The target is small ribosomal subunit protein bS6 from Calditrichota.

Target sequence: MAIYETIFILDSLLSPKEIDAAIERFSGIIKENGGSIRKVDKWGKKRLAYEIQKKQYGFYAAIEFEGTGNIPKELESEYNFNDNVLRYLTYRYDKHKLKAMELQEKEAAQKAEPAAPAPEPEPAAQEETVATEAAPEQQEQKEGEE

Starting minibinder: DRELVERMKYKVYRINRMLAKGDDSPEARRELRQFLEMFLDLFVVLRDDYPDSPDYEYLARMQREFRVVLAQQ

Here is the predicted structure of the unmutated complex.
């Protein structure tokens, strides 16, 4: 069993009901193949970097799931046949991501102990602009803990 | 916004690892293209919805570099 993320962009002309049905369909494929849904994120209608089939907008969504390596193949087969899927990316979390997630959960638990839900990291000033390689250093610290 | 930035930073990490590995197999090139294309789409969301993100300039630089890489694919 491994953890995956599948991000997909749907035709923005789909109704909200059709969008929900598509997400349920993809979730169903995951479950039918022995996977389990960890998280579903709907980001909504957003602009595309390039026109896809003369469309400038798409509906972005992501599903994080746990399962076996056949599930990504089943999802991509469905995406390829579904004319409403404009773009997709499905990938497995590697050890670096999993380690960073575990550390982040421990640090959040320690920081959250005295306070209500924290919004974002307090030290935002340096991350704001010109610190191009510096931003990766903060993320690399989480990744490079080994 | 934070989730978007974290997803984008992770994709920067994965893209850079794939580039460093230099795997030319059809499967590896397809994966790299998919990551690059999705990163560019996510950057547009960041630009439109969260232009004041502390990580904006870093990710904008990565987007410009990755556009060049994608054009070579």

All structures and effects on binding here are computed rather than measured, and each outcome reflects how a structure prediction model judges the interface.

What happens when the binder takes E37M in helix 2 and L70V in helix 3? Predicted affinity is much lower, and the starting design remains the incumbent. Binder E37 forms a salt bridge with target R87, while binder L70 rests on target Y50. Methionine has no charge and valine has less reach, so either replacement could be responsible, but the variant cannot be placed reliably enough to tell.

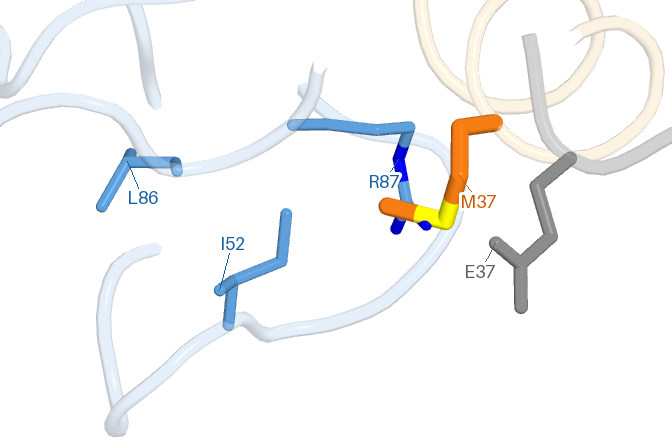
E37M laid onto the earlier pose near target I52, L86 and R87, with the old side chain gray, the new one orange and target residues blue. The close-ups each come from a single predicted structure, whose polar contacts are dashed; the description keeps to bonds found in a majority of the models.

How does the incumbent respond to Y10E and R17L, both in helix 1? Predicted binding is about unchanged, and neither is kept. Glutamate still lies against target Y91 and K97, but trades the tyrosine's hydrogen bonds to target D94 for a meeting of like charges. Leucine gives up the salt bridge to that same aspartate. These polar links appear dispensable here, though new packing of binder K11 against target Y91 may compensate.

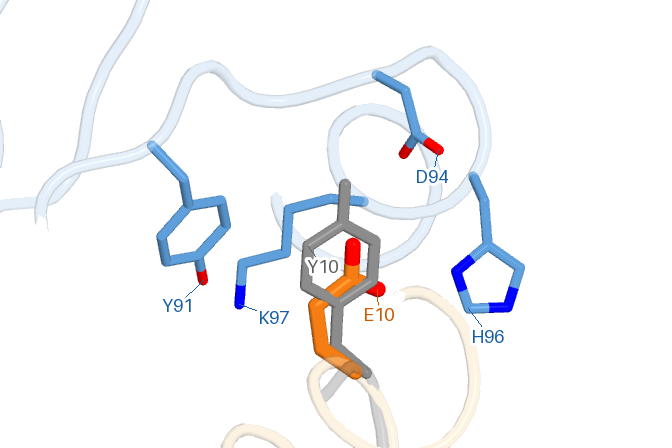
Y10E near target Y91, D94, H96 and K97, with the old binder laid onto the new pose.

What of F35V in helix 2, paired with R61E in helix 3? The variant comes out far behind in the prediction. Binder F35 covers target L89 and Y91, whereas valine reaches only L89, and the salt bridge from binder D48 to target R47 also disappears. Position 61 has no lasting contact in either form, so reduced hydrophobic coverage is a plausible cause, though not an isolated one.

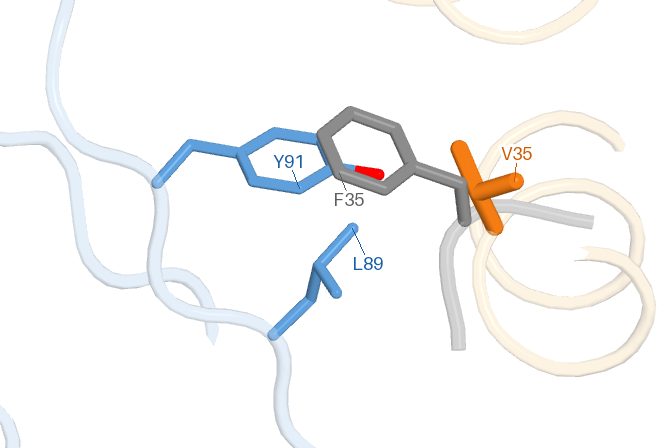
F35V beside target L89 and Y91.

Do R2Y in helix 1 and D55L in helix 3 change the picture? They are expected to hurt badly. Neither original residue holds onto the target, and the variant has no trustworthy placement, so contacts do not explain this round.

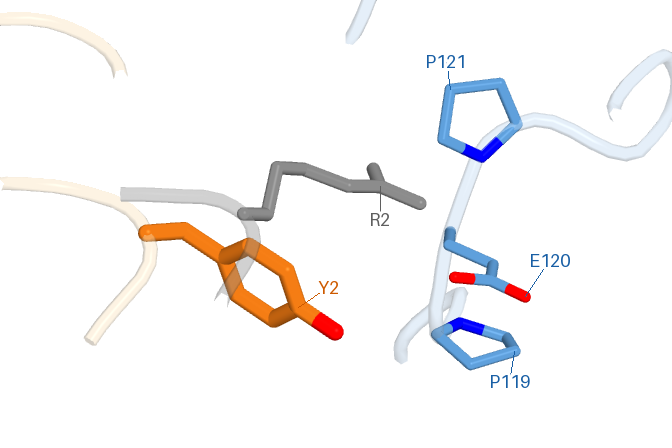
R2Y laid onto the earlier pose, near target P119, E120 and P121.

Where do Y13V in helix 1 and E57K in helix 3 leave the design? It is expected to be a much weaker binder. Binder Y13 leans on target H96, while E57 has no regular partner. A short, branched valine might lose that packing and suit the helix less well, but the new pose is too uncertain to confirm this or to rule out the charge reversal.

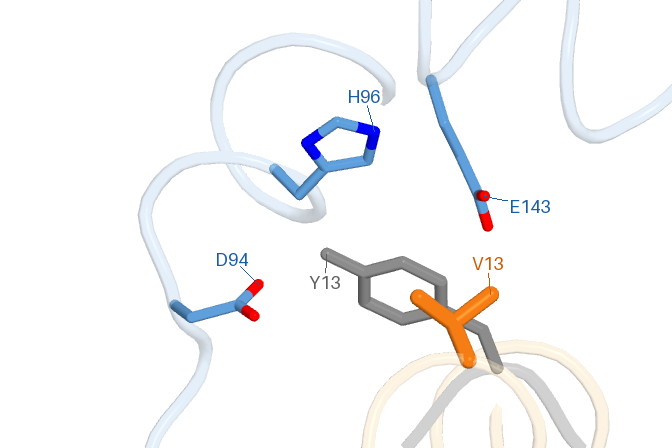
Y13V laid onto the earlier pose, near target D94, H96 and E143.

Suppose helix 2 receives R30E and D48E: what follows? Predicted binding is reduced. Reversing the charge at position 30 removes a salt bridge with target E76. Binder E48 keeps the aspartate's bridge to target R47 and adds packing against it, which makes R30E the likelier culprit without proving it.

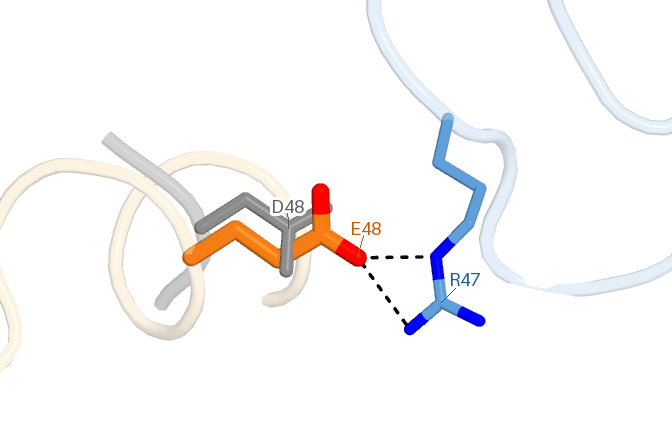
D48E beside target R47.

How do the neighbouring helix 2 replacements Q34S and F35Y fare? Predicted affinity is lower. Position 34 only grazes the target before and after, and binder Y35 retains target L89 but loses Y91. The binder shifts, breaking the hydrogen bonds from its Y10 and R14 to the target backbone and the salt bridge from its K11 to target E5. The added hydroxyl may sit poorly in this hydrophobic patch, although the serine could contribute.

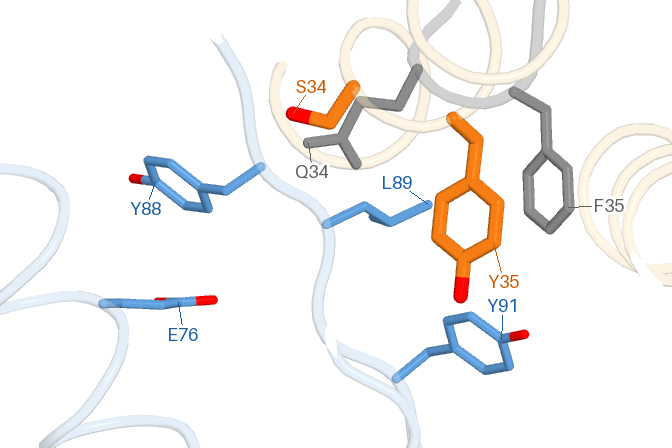
F35Y and Q34S with target E76, Y88, L89 and Y91.

What if the charges at binder positions 2 and 55 are preserved, with R2K and D55E? Predicted binding is essentially unchanged, and the incumbent stays. Neither position engages the target steadily, and the bridge from binder D48 to target R47 vanishes at no evident cost. The contrast with R2Y and D55L suggests that charge or polarity matters at one or both sites, perhaps for the binder's own fold.

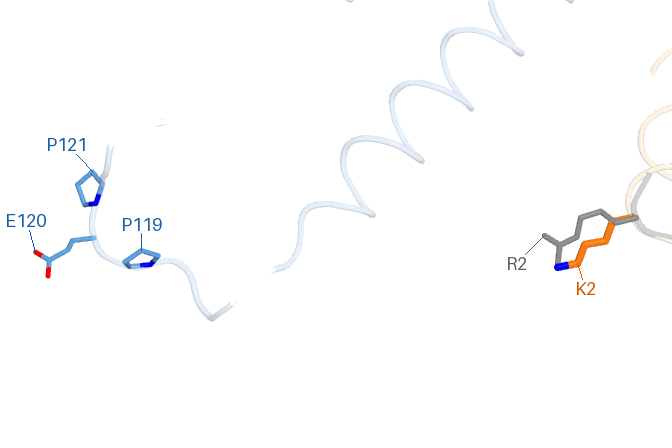
R2K near target P119, E120 and P121.

Does trimming helix 3 with E57A and V69A matter? The variant comes out roughly level in the prediction and is not adopted. Neither site has a persistent target contact before or after, and alanine generally fits well in a helix.

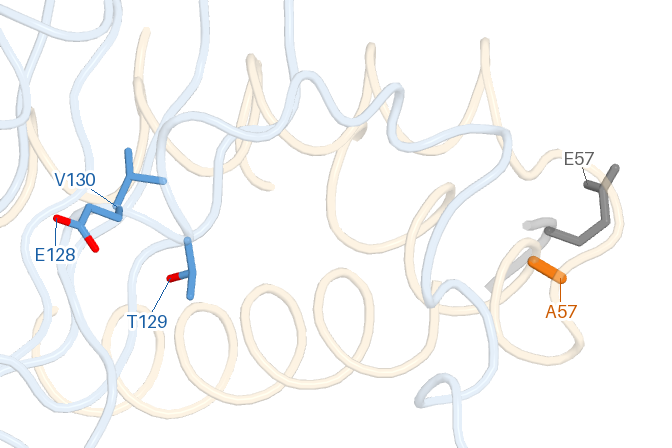
E57A near target E128, T129 and V130.

What comes of exchanging helix 1 arginines through R7L and R14Y? Predicted binding is sharply reduced. Binder R7 forms salt bridges with target E5 and D41 while lying against W43. Leucine packs against target I7 and W43 but cannot pair with the acids. Tyrosine, meanwhile, loses the hydrogen bond from binder R14 to the backbone of target R92. Hydrophobic contact seems a poor substitute for these polar links, whose separate shares are unknown.

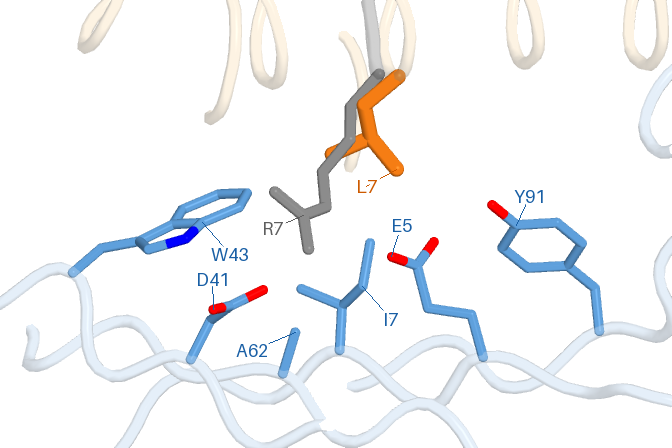
R7L among target E5, I7, D41, W43, A62 and Y91.

How does F35Y do alongside L42Y, also in helix 2? This pair is expected to hurt. Binder Y35 now keeps both target L89 and Y91, and binder Y42 adds target I7 to the leucine's contacts with W43 and Y60. Binder K11 loses its polar links to target E5 and Y91. Both rounds containing F35Y fall behind, hinting that the hydroxyl is unwelcome, but the contacts do not settle the cause.

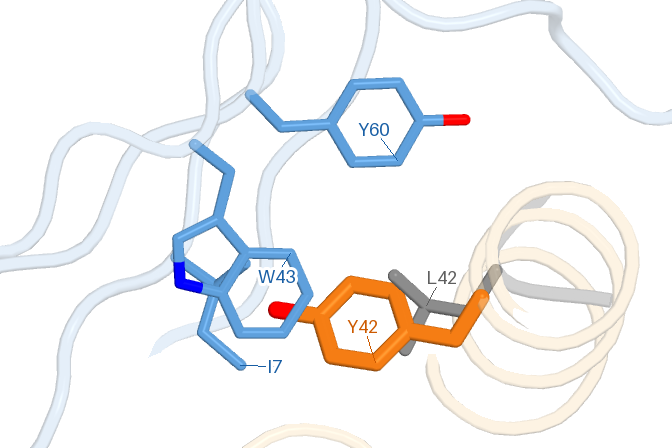
L42Y beside target I7, W43 and Y60.

What is the effect of D41F in the binder's helix 2 with E57D in helix 3? Predicted affinity is higher, and this variant becomes the incumbent. Binder D41 has a salt bridge with target R87 and a hydrogen bond to the backbone of target A49. Phenylalanine gives up both, keeps the packing against target I9, Y60 and R87, and extends to L48, A49, Y50 and I52. This largely hydrophobic pocket probably suits a ring better than a carboxylate, which is costly to bury. Position 57 remains without a steady partner, though its share is not tested separately.

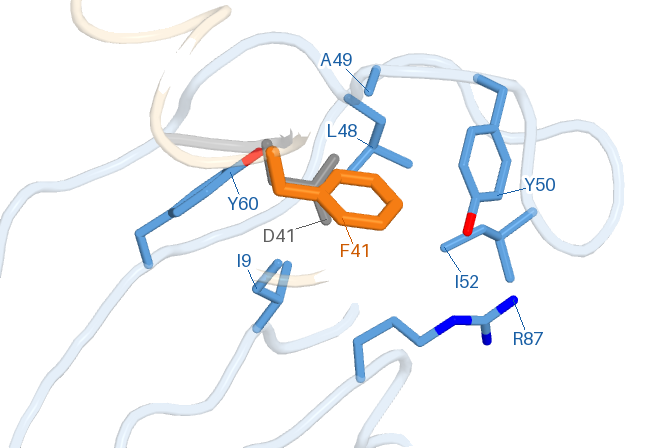
D41F among target I9, L48, A49, Y50, I52, Y60 and R87.

With D41F and E57D carried forward, what do V5A in helix 1 and M38I in helix 2 do? Predicted affinity stays about the same, so both are set aside. Position 5 has no lasting contact. Isoleucine retains methionine's packing against target I7, Y88 and L89 but not I9 or R87, and binder K11 slips off target L89. The hydrophobic contact that remains is apparently enough.

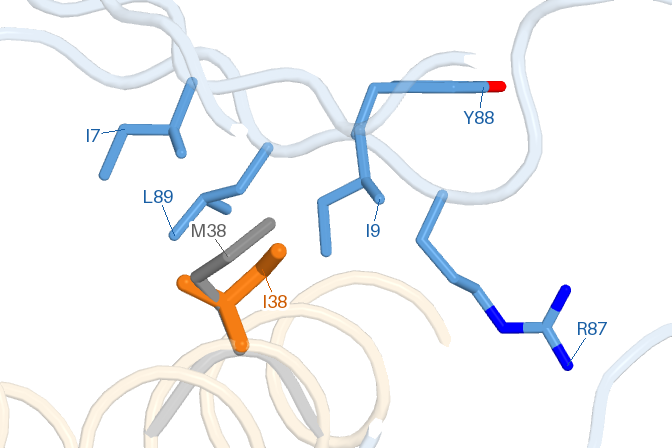
M38I near target I7, I9, R87, Y88 and L89, with the old binder laid onto the new pose.

How does helix 1 take R7Y and Y13M? The result is expected to be a far weaker binder. In the incumbent, R7 pairs with target E5 and D41, while Y13 touches target H96 and hydrogen-bonds to D94. The new side chains seem ill equipped to reproduce those polar links, but with no dependable pose their own contacts are unknown.

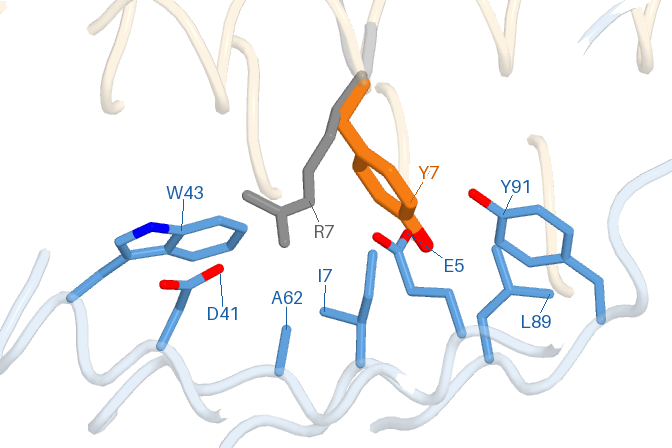
R7Y laid onto the earlier pose, near target E5, I7, D41 and W43.

What about glutamines in the same helix, R7Q and Y10Q? Predicted affinity is far lower. The binder adopts a different pose in which neither glutamine stays in touch with the target. Gone are the salt bridges of binder R7 and the packing of binder Y10 against target Y91, D94, H96 and K97. Since Y10E is tolerated in an earlier round and every variant lacking R7 fares badly, the arginine is the stronger suspect.

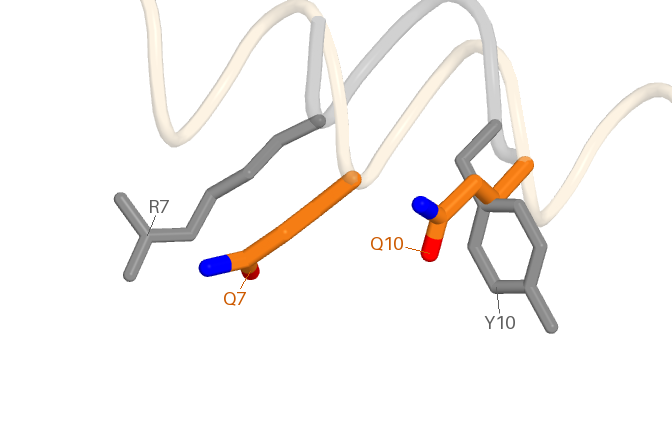
Y10Q and R7Q, with the old binder laid onto the new pose and no target residue close enough to draw.

Where does the design land with R14K in helix 1 and Q34E in helix 2? It comes out far behind in the prediction. Binder R14 hydrogen-bonds to the backbone of target R92, and binder Q34 just brushes target E76, Y88 and L89. Lysine may lack arginine's reach and bonding geometry, or glutamate may be repelled by target E76. The variant's placement is too doubtful to check either idea.

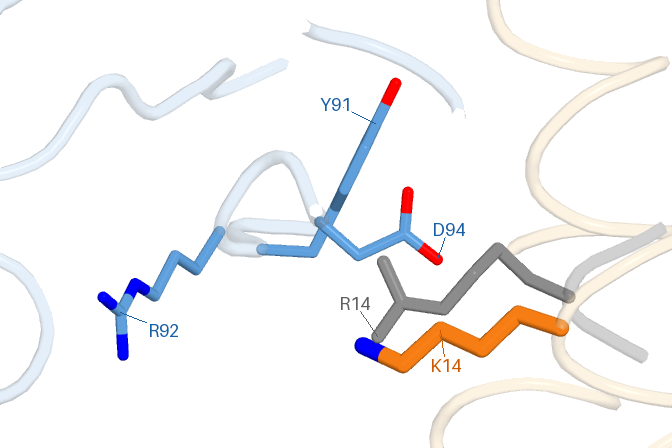
R14K laid onto the earlier pose, near target Y91, R92 and D94.

What results from K11L in helix 1 and E65R in helix 3? Predicted binding is improved, and both replacements join the incumbent. Binder K11 touches target L89, forms a salt bridge with E5 and hydrogen-bonds to Y91. Leucine drops the polar links and packs against both L89 and Y91. Binder R7 now also reaches target I7 and no longer sits near the like-charged K39, while binder R30 loses its bridge to target E76. A nonpolar residue plausibly fits this patch better, although R65 could contribute despite having no steady contact.

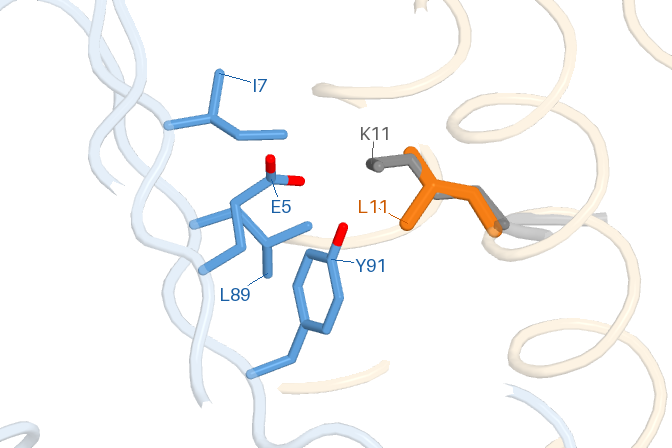
K11L among target E5, I7, L89 and Y91.

The best design overall carries K11L, D41F, E57D and E65R. Its modelled interface is confident, and its predicted affinity is much higher than that of the start.

Final sequence: DRELVERMKYLVYRINRMLAKGDDSPEARRELRQFLEMFLFLFVVLRDDYPDSPDYDYLARMQRRFRVVLAQQ

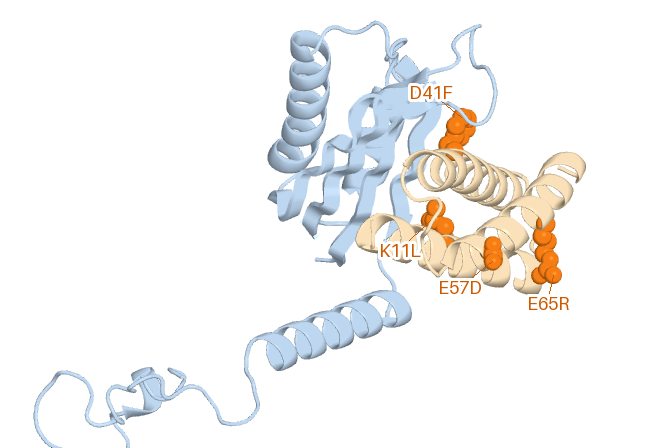
The final complex, with the target pale blue, the binder pale orange and side chains that differ from the start as orange spheres.

Against this target, the predictions favor a hydrophobic centre supplied by binder helices 1 and 2. Phenylalanine at 41 fills the pocket around target I9, L48, Y50, I52 and Y60, while leucine at 11 and phenylalanine at 35 cover target L89 and Y91. Position 38 accepts methionine or isoleucine, and leucine at 42 meets target W43 and Y60.

Around that centre, they favor keeping binder R7 for target E5 and D41, R14 for the backbone of target R92, Y13 for target H96, and E37 for target R87. Binder positions 10 and 17 appear more forgiving. Because the replacements come in pairs, each of these preferences is an inference.

The predictions argue against uncharged residues at binder position 7, valine or tyrosine at 35, and acids at 30 or 34 near target E76. They also discourage making positions 2 and 55 both hydrophobic, or keeping a charge at 11 or 41 merely because it forms a salt bridge.